A nanobody on the glycine cleavage system H protein

What does this site ask of a binder? The target is the glycine cleavage system H protein from a Chlamydiota bacterium, possibly one domain of it. The site mixes greasy and charged surface. A25, L29, A60 and I62 offer small nonpolar surfaces, and F117, M109 and V121 offer more, yet acidic E5, E28, E49, D61, D120 and E122 are scattered among them. The chain end, D120 to T124, also exposes backbone that can hydrogen-bond. A binder has to fill the greasy parts without burying charge unpaired.

The target reads: MKYTESHEWVSIDGDHAIVGISNYAQKELGEIVYIELPRIGHQIRANEEAVVIESSKAAADIYSPMSGEITEVNKLLAKSPEKVNQSAEKEGWLFKLKITHPPEYEKLMDEAAYLSFIGDVETT

The binder is a nanobody, numbered sequentially along its chain, not by an antibody scheme. The starting sequence is: EVQLVESGGGLVQTGDSLRLSCAASGSSSRIFVMAWFRQAPGKQRELVARVEALDLITYADFAKVRFTISRDTAKQTVYLQMSSLRPEDTAVYYCAVRLNQQTYWGQGTQVTVSS

Predicted starting complex, target first:
Amino acid sequence: MKYTESHEWVSIDGDHAIVGISNYAQKELGEIVYIELPRIGHQIRANEEAVVIESSKAAADIYSPMSGEITEVNKLLAKSPEKVNQSAEKEGWLFKLKITHPPEYEKLMDEAAYLSFIGDVETT
Amino acid sequence: EVQLVESGGGLVQTGDSLRLSCAASGSSSRIFVMAWFRQAPGKQRELVARVEALDLITYADFAKVRFTISRDTAKQTVYLQMSSLRPEDTAVYYCAVRLNQQTYWGQGTQVTVSS
């Protein structure tokens, strides 16, 4: 599992990637009340806006960590967006894509680098 | 590689407002962490305000009421709206961004508040 500076995580499953937001991100957003998921079949590029999350505090754009074709969305989130608060890095996954540019994964932060990154931002 | 250009500083009187701007250039990658710091003579540099991904905002205690950070992501520009300025706000104000786990700093813009 790797992470972005915009607080998305990505996990590789064969030739597909699974994408969500980090536990840090859901904690900082607060109670999530609405999630707008991407359209299945959409061709998305790395760093393109993919999801909109609305919390009690704000609305935020979620970017794709990798390029690919959207193949699946987590349909449970339409009725139960709080699943992201409850299990951001597991059951709260947002979408899956078929990978078109595998080298993009190697540029992302591993967990140790991500924890160092959020620690540096909070203390600087 | 990344270049930051601050503007909007100057000499003002107590109670005045100023808006600082900082434009980032020289990067094709999106910048998600942008911040303002300040350094008064003889003091250490201190955070004023920071905006992160998801528009997560942090203010120093002295800035929470009187200052507002915002940004224009399309222009890669961060702003600091300062209101009800006081002489103790006199400092060099620095823009900072993080990209690829590195921090880049601007040259600073002087803000001087006279009584």

Every structure and binding outcome here is computed; none has been measured in a laboratory. In each round the substitutions are made on the parent sequence, the best design so far, which changes only when a variant is predicted to beat it.

If I introduce F32→I in the binder's CDR1, does predicted binding go down? In the parent sequence, F32 lies against the target's E5, S6 and Y63.

Yes, it drops, so F32 stays. The model gives I32 no reliable placement, so its contacts can't be read. Isoleucine is nonpolar too but has no aromatic ring, and losing the ring's broad face beside Y63 may be the cost.

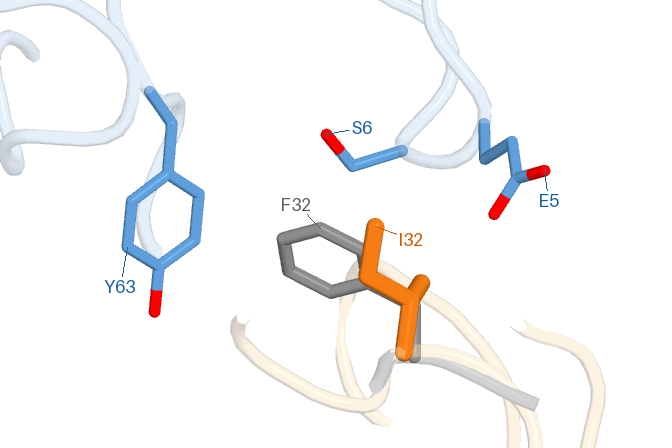
F32→I in close-up, with the old side chain gray, the new one orange and the target's E5, S6 and Y63 blue. The close-ups each come from a single predicted structure, whose polar contacts are dashed; the discussion ignores those that don't recur across predictions.

What happens to predicted binding if we go with L99→Y in CDR3? L99 only grazes the target's E5.

Nothing much; it's roughly unchanged, and the parent sequence stays. Y99 also just grazes E5. Elsewhere, the binder's R30 loses its hydrogen bond to the backbone of N47. A side chain at the margin probably has little to gain from a swap.

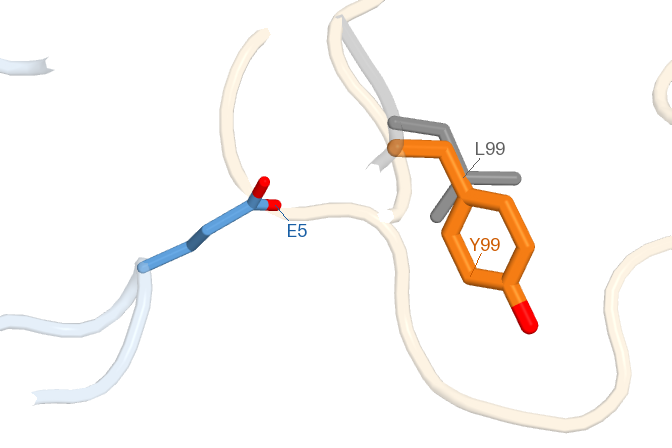
L99→Y in close-up, beside the target's E5.

We are deciding which designs to keep, so should the variant with both L56→I (CDR2) and A96→S (CDR3) bind the target worse than the parent sequence? L56 packs against the target's E28, while A96 has no steady contact.

No, it is predicted to bind better, and both substitutions enter the parent sequence. I56 now touches Y24 as well as E28. S96 still has no steady contact, but nearby R98 forms a salt bridge with E5 and packs on F117. A few contacts made by V33, F37 and L54 disappear. The two changes came together, so neither can claim the gain.

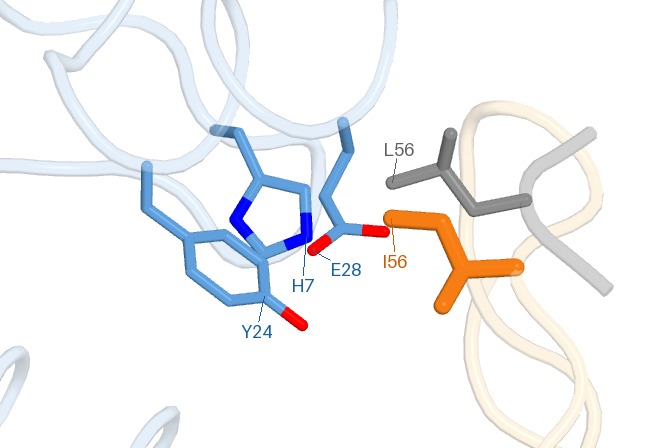
L56→I in close-up, with the target's H7, Y24 and E28.

Evaluate T58→H in CDR2: better binder, worse binder, or equivalent? T58 just brushes the target's V121.

Better binder, by prediction, and H58 joins the parent sequence. It hydrogen-bonds to Y24 and packs on V121. Histidine is larger than threonine and carries a polar aromatic ring, which probably lets it serve both neighbors.

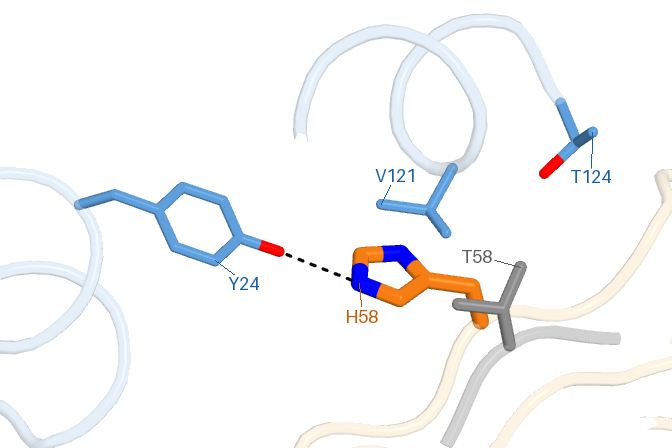
T58→H in close-up, with the target's Y24, V121 and T124.

If I introduce R98→K in CDR3, does predicted binding go down? R98 pairs with the target's E5 in a salt bridge and packs on both E5 and F117.

Yes, it drops, and R98 is kept. K98 forms its salt bridge with D120 instead, and the packing on E5 and F117 goes. The positive charge survives, so charge alone doesn't seem to be enough; arginine's larger, flat head group may matter here.

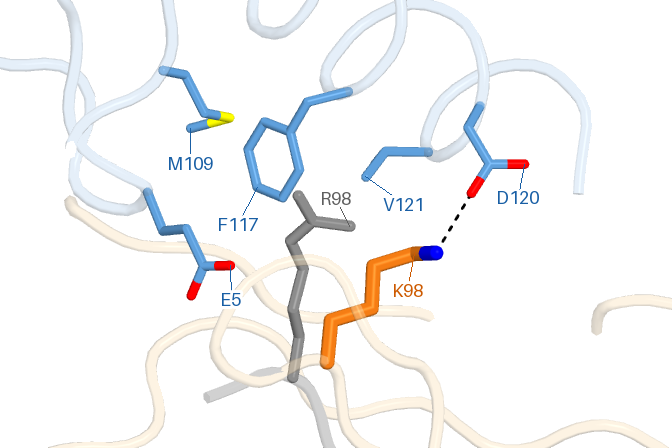
R98→K in close-up, with the target's E5, M109, F117, D120 and V121.

What happens to predicted binding with E52→Y in CDR2? E52 hydrogen-bonds to the target's H7 and packs on V121.

It gets much weaker, so E52 remains. Y52 has no dependable placement in the model. Tyrosine is bulkier and lacks glutamate's negative charge, so it probably can't replace the polar link to H7.

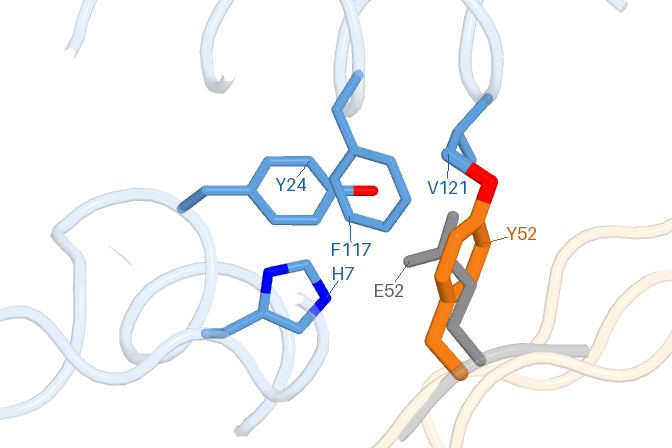
E52→Y in close-up, with the target's H7, Y24, F117 and V121.

Should the variant carrying I56→K and Y59→R, both in CDR2, bind the target worse than the parent sequence? I56 packs on the target's E28; Y59 has no steady contact.

Yes, worse by prediction, and neither is carried forward. On paper K56 does plenty: salt bridges with E28 and E122, and a hydrogen bond to Y24. R59 still touches nothing steadily. Meanwhile E52 loses its hydrogen bond to H7 and H58 its packing on V121. New charge pairs evidently don't guarantee a gain, though the round can't say which substitution does the harm.

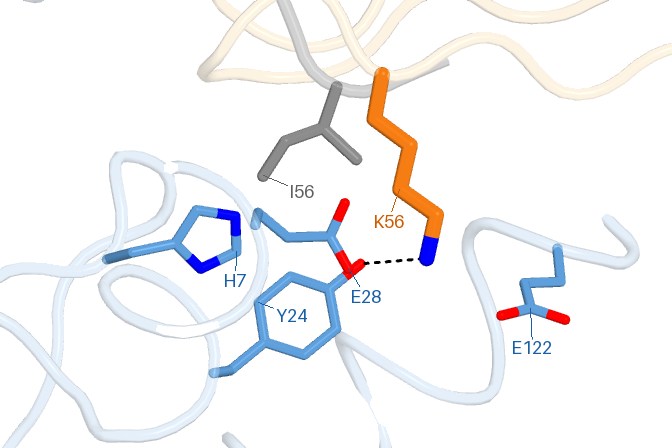
I56→K in close-up, with the target's H7, Y24, E28 and E122.

Evaluate L99→Y again, now on a parent sequence that holds I56, H58 and S96: better binder, worse binder, or equivalent? L99 still only grazes the target's E5.

A far worse binder, by prediction, so L99 stays. Y99 itself grazes E5 just as before, but H58 no longer packs on V121, nor R98 on E5. The same substitution looked neutral on the earlier parent, so its effect seems to depend on its surroundings. The contacts don't explain the size of the drop.

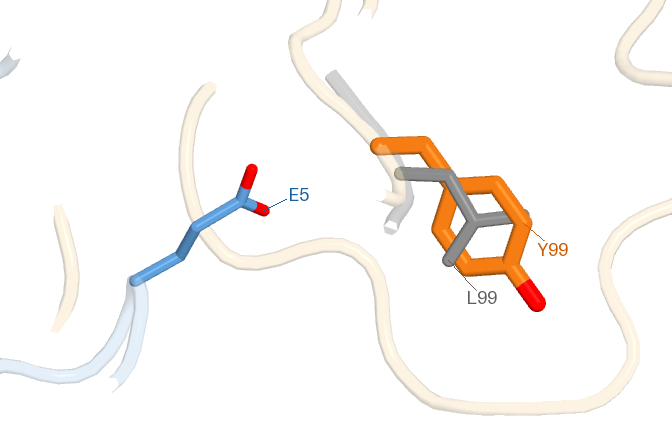
L99→Y in close-up on the later parent sequence, beside the target's E5.

If I introduce A53→N and L54→Q together in CDR2, does predicted binding go down? A53 packs on the target's S6, and L54 on H7, A25 and L29.

Yes, sharply, and both residues are retained. Neither new side chain gets a trustworthy position. Both are polar, and Q54 would be facing nonpolar A25 and L29, a likely mismatch. Still, the pair was tested as one, so the blame can't be divided.

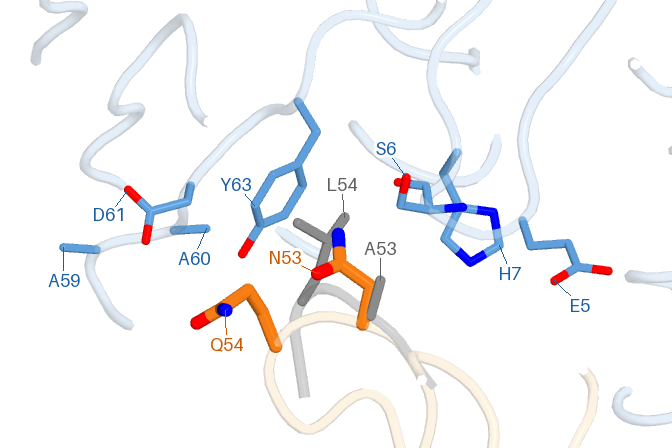
A53→N and L54→Q laid onto the earlier design's pose, with the target's E5, S6, H7, A59, A60, D61 and Y63.

What happens to predicted binding if we go with L54→F and L99→F? L54 sits against the target's H7, A25 and L29, and L99 grazes E5.

Nothing really; the variant comes out about level, and the parent sequence is unchanged. F54 keeps its old neighbors and reaches A60 and I62 too, while F99 still grazes E5. R30 gains a hydrogen bond to Y63, and N100 a backbone one to E5. This nonpolar surface seems able to accept a larger nonpolar group, but the added contacts bring no clear net gain.

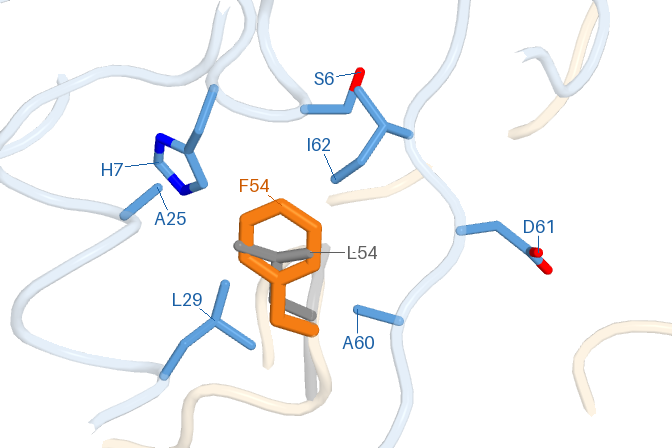
L54→F in close-up, with the target's S6, H7, A25, L29, A60, D61 and I62.

Should the T103→P variant, changed late in CDR3, bind the target worse than the parent sequence? T103 has no steady contact with the target.

No, it is predicted to bind better, and P103 enters the parent sequence. P103 itself only skims T124. The larger shifts are elsewhere: R50 now hydrogen-bonds to the backbone of D120 and T123, though it gives up packing on V121, and V33 packs on T124. Proline stiffens a backbone, so the benefit may be indirect, through the shape of the loop.

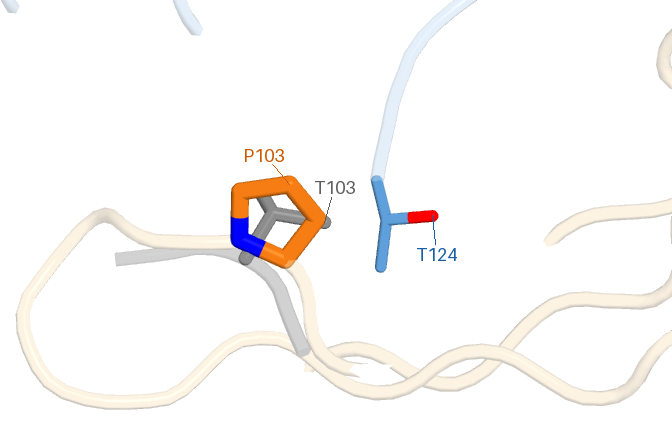
T103→P in close-up, beside the target's T124.

Evaluate I56→L in CDR2: better binder, worse binder, or equivalent? I56 packs on the target's Y24 and E28.

A far worse binder, by prediction, so I56 stays. L56 keeps E28 but loses Y24. R50's hydrogen bonds to the backbone of D120 and T123 vanish, as does V33's packing on T124. The two side chains are equally greasy and equal in size, so the difference probably lies in where they branch.

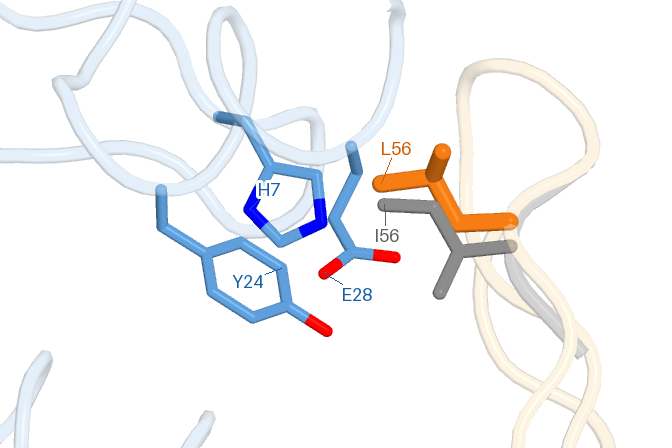
I56→L in close-up, with the target's H7, Y24 and E28.

If I introduce S96→F in CDR3, does predicted binding go down? In the current parent sequence, S96 hydrogen-bonds to the target's T124 and packs on it.

Yes, by a large margin, and S96 remains. F96 makes no steady contact. R98 loses its hydrogen bond to the backbone of T124, and R50 its bond to that of T123. Phenylalanine is far bulkier than serine and can't hydrogen-bond through its side chain, so it probably suits this spot poorly.

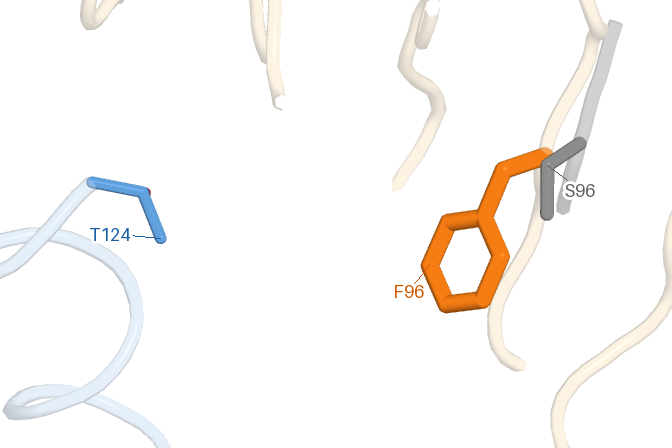
S96→F in close-up, beside the target's T124.

What happens to predicted binding with F32→L in CDR1 and Q101→Y in CDR3? F32 packs on the target's S6 and Y63. Q101 packs on M109, hydrogen-bonds through its own backbone to E5, and uses its side chain to bond to the backbone of K107.

It gets weaker, and neither is carried forward. L32 keeps only Y63. Y101 packs widely, on T4, E5, K107, L108 and M109, but Q101's hydrogen bonds are gone. Extra packing may not repay lost polar contacts, though the two substitutions can't be separated here.

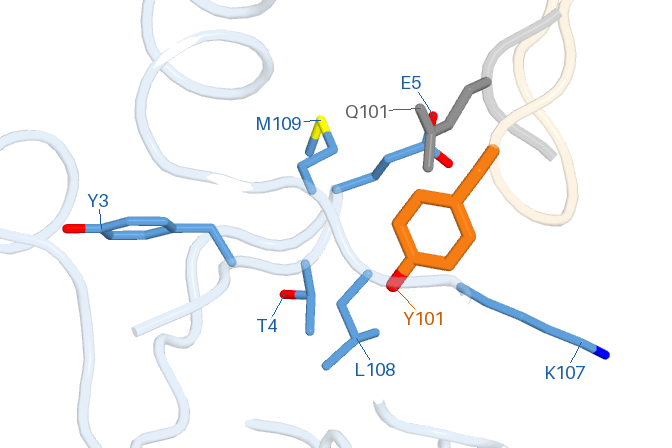
Q101→Y in close-up, with the target's Y3, T4, E5, K107, L108 and M109.

Should the I56→Y variant bind the target worse than the parent sequence? I56 is the CDR2 residue resting on the target's Y24 and E28.

Yes, far worse by prediction, and I56 is kept. Y56 can't be placed with confidence, so there are no contacts to interpret. Tyrosine is much larger than isoleucine, and there may simply not be room.

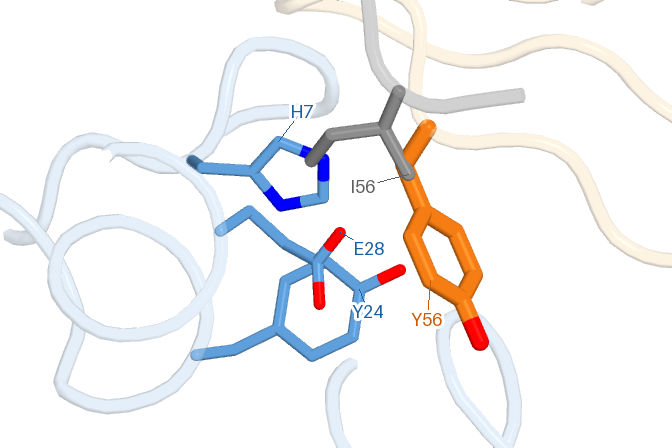
I56→Y in close-up, with the target's H7, Y24 and E28.

Evaluate V33→E in CDR1: better binder, worse binder, or equivalent? V33 packs on the target's F117 and T124.

A far worse binder, by prediction, so V33 stays. E33 scarcely meets F117, and R50 and S96 lose hydrogen bonds to the target's chain end. Putting a negative charge beside a nonpolar ring is the likely problem.

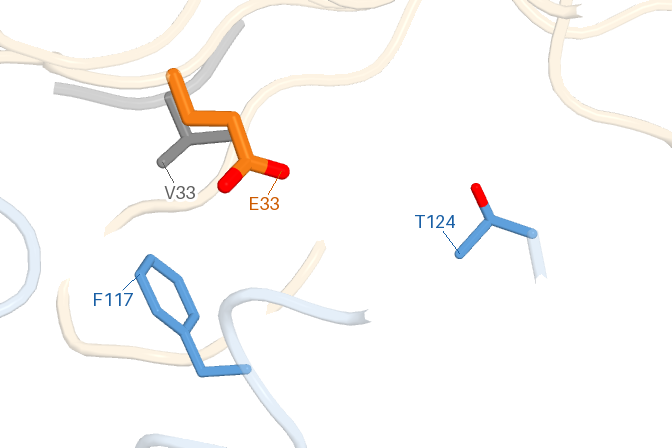
V33→E in close-up, with the target's F117 and T124.

If I introduce R50→T in CDR2 and S96→A in CDR3, does predicted binding go down? R50 hydrogen-bonds to the backbone of the target's D120 and T123; S96 hydrogen-bonds to T124 and packs on it.

Yes, steeply, and both residues stay. T50 merely brushes V121, and A96 has no steady contact. Threonine is shorter and uncharged, and alanine's side chain can't hydrogen-bond, so both anchors on the chain end are lost. How much each one matters is left open.

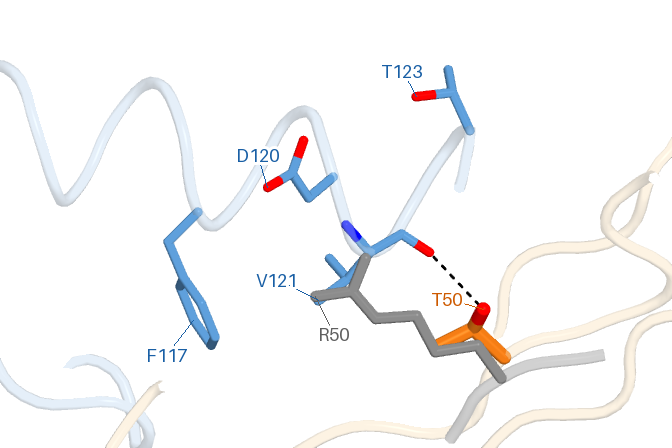
R50→T in close-up, with the target's F117, D120, V121 and T123.

Which design is best overall? It is the parent sequence as it stood after T103→P, carrying L56→I, A96→S, T58→H and T103→P, and it is predicted to bind far better than the starting design. Its sequence is: EVQLVESGGGLVQTGDSLRLSCAASGSSSRIFVMAWFRQAPGKQRELVARVEALDIIHYADFAKVRFTISRDTAKQTVYLQMSSLRPEDTAVYYCSVRLNQQPYWGQGTQVTVSS

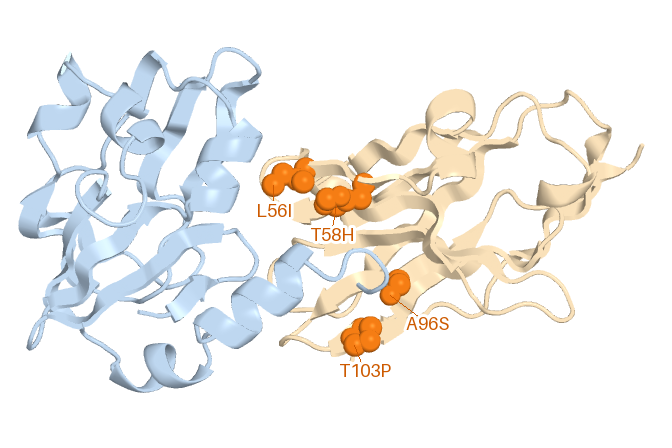
The whole final complex, target pale blue and binder pale orange, with the side chains that differ from the start as orange spheres.

So what does this target want from a binder? Around Y24 and E28, the predictions favor isoleucine at 56: leucine and tyrosine each fall far behind, and lysine, tested alongside Y59→R, does worse despite its new salt bridges. Next to it, they favor histidine over threonine at 58 and glutamate over tyrosine at 52.

For the greasy surface near A25 and L29, they favor a nonpolar side chain at 54. Leucine serves, and phenylalanine holds level when paired with L99→F; glutamine fails badly, though only in company with A53→N. At 33, valine suits F117 and T124, and glutamate is to be avoided. At 32, phenylalanine beats isoleucine, and leucine also loses, though alongside Q101→Y.

Toward E5 and the chain end, arginine is favored over lysine at 98. Serine at 96 fits beside T124, where phenylalanine is far too costly. R50 looks like a useful anchor on the chain-end backbone, but it was only tested together with S96→A. Proline is favored at 103, probably for its effect on the loop.

Broadly, the predictions favor small, well-fitted changes that leave neighboring contacts intact. They warn against polar or charged groups facing nonpolar surface, against bulk at 56 and 96, and against assuming that more contacts mean a better design. L99→Y adds a caution: a substitution that looks harmless on one parent sequence can be predicted to hurt on another.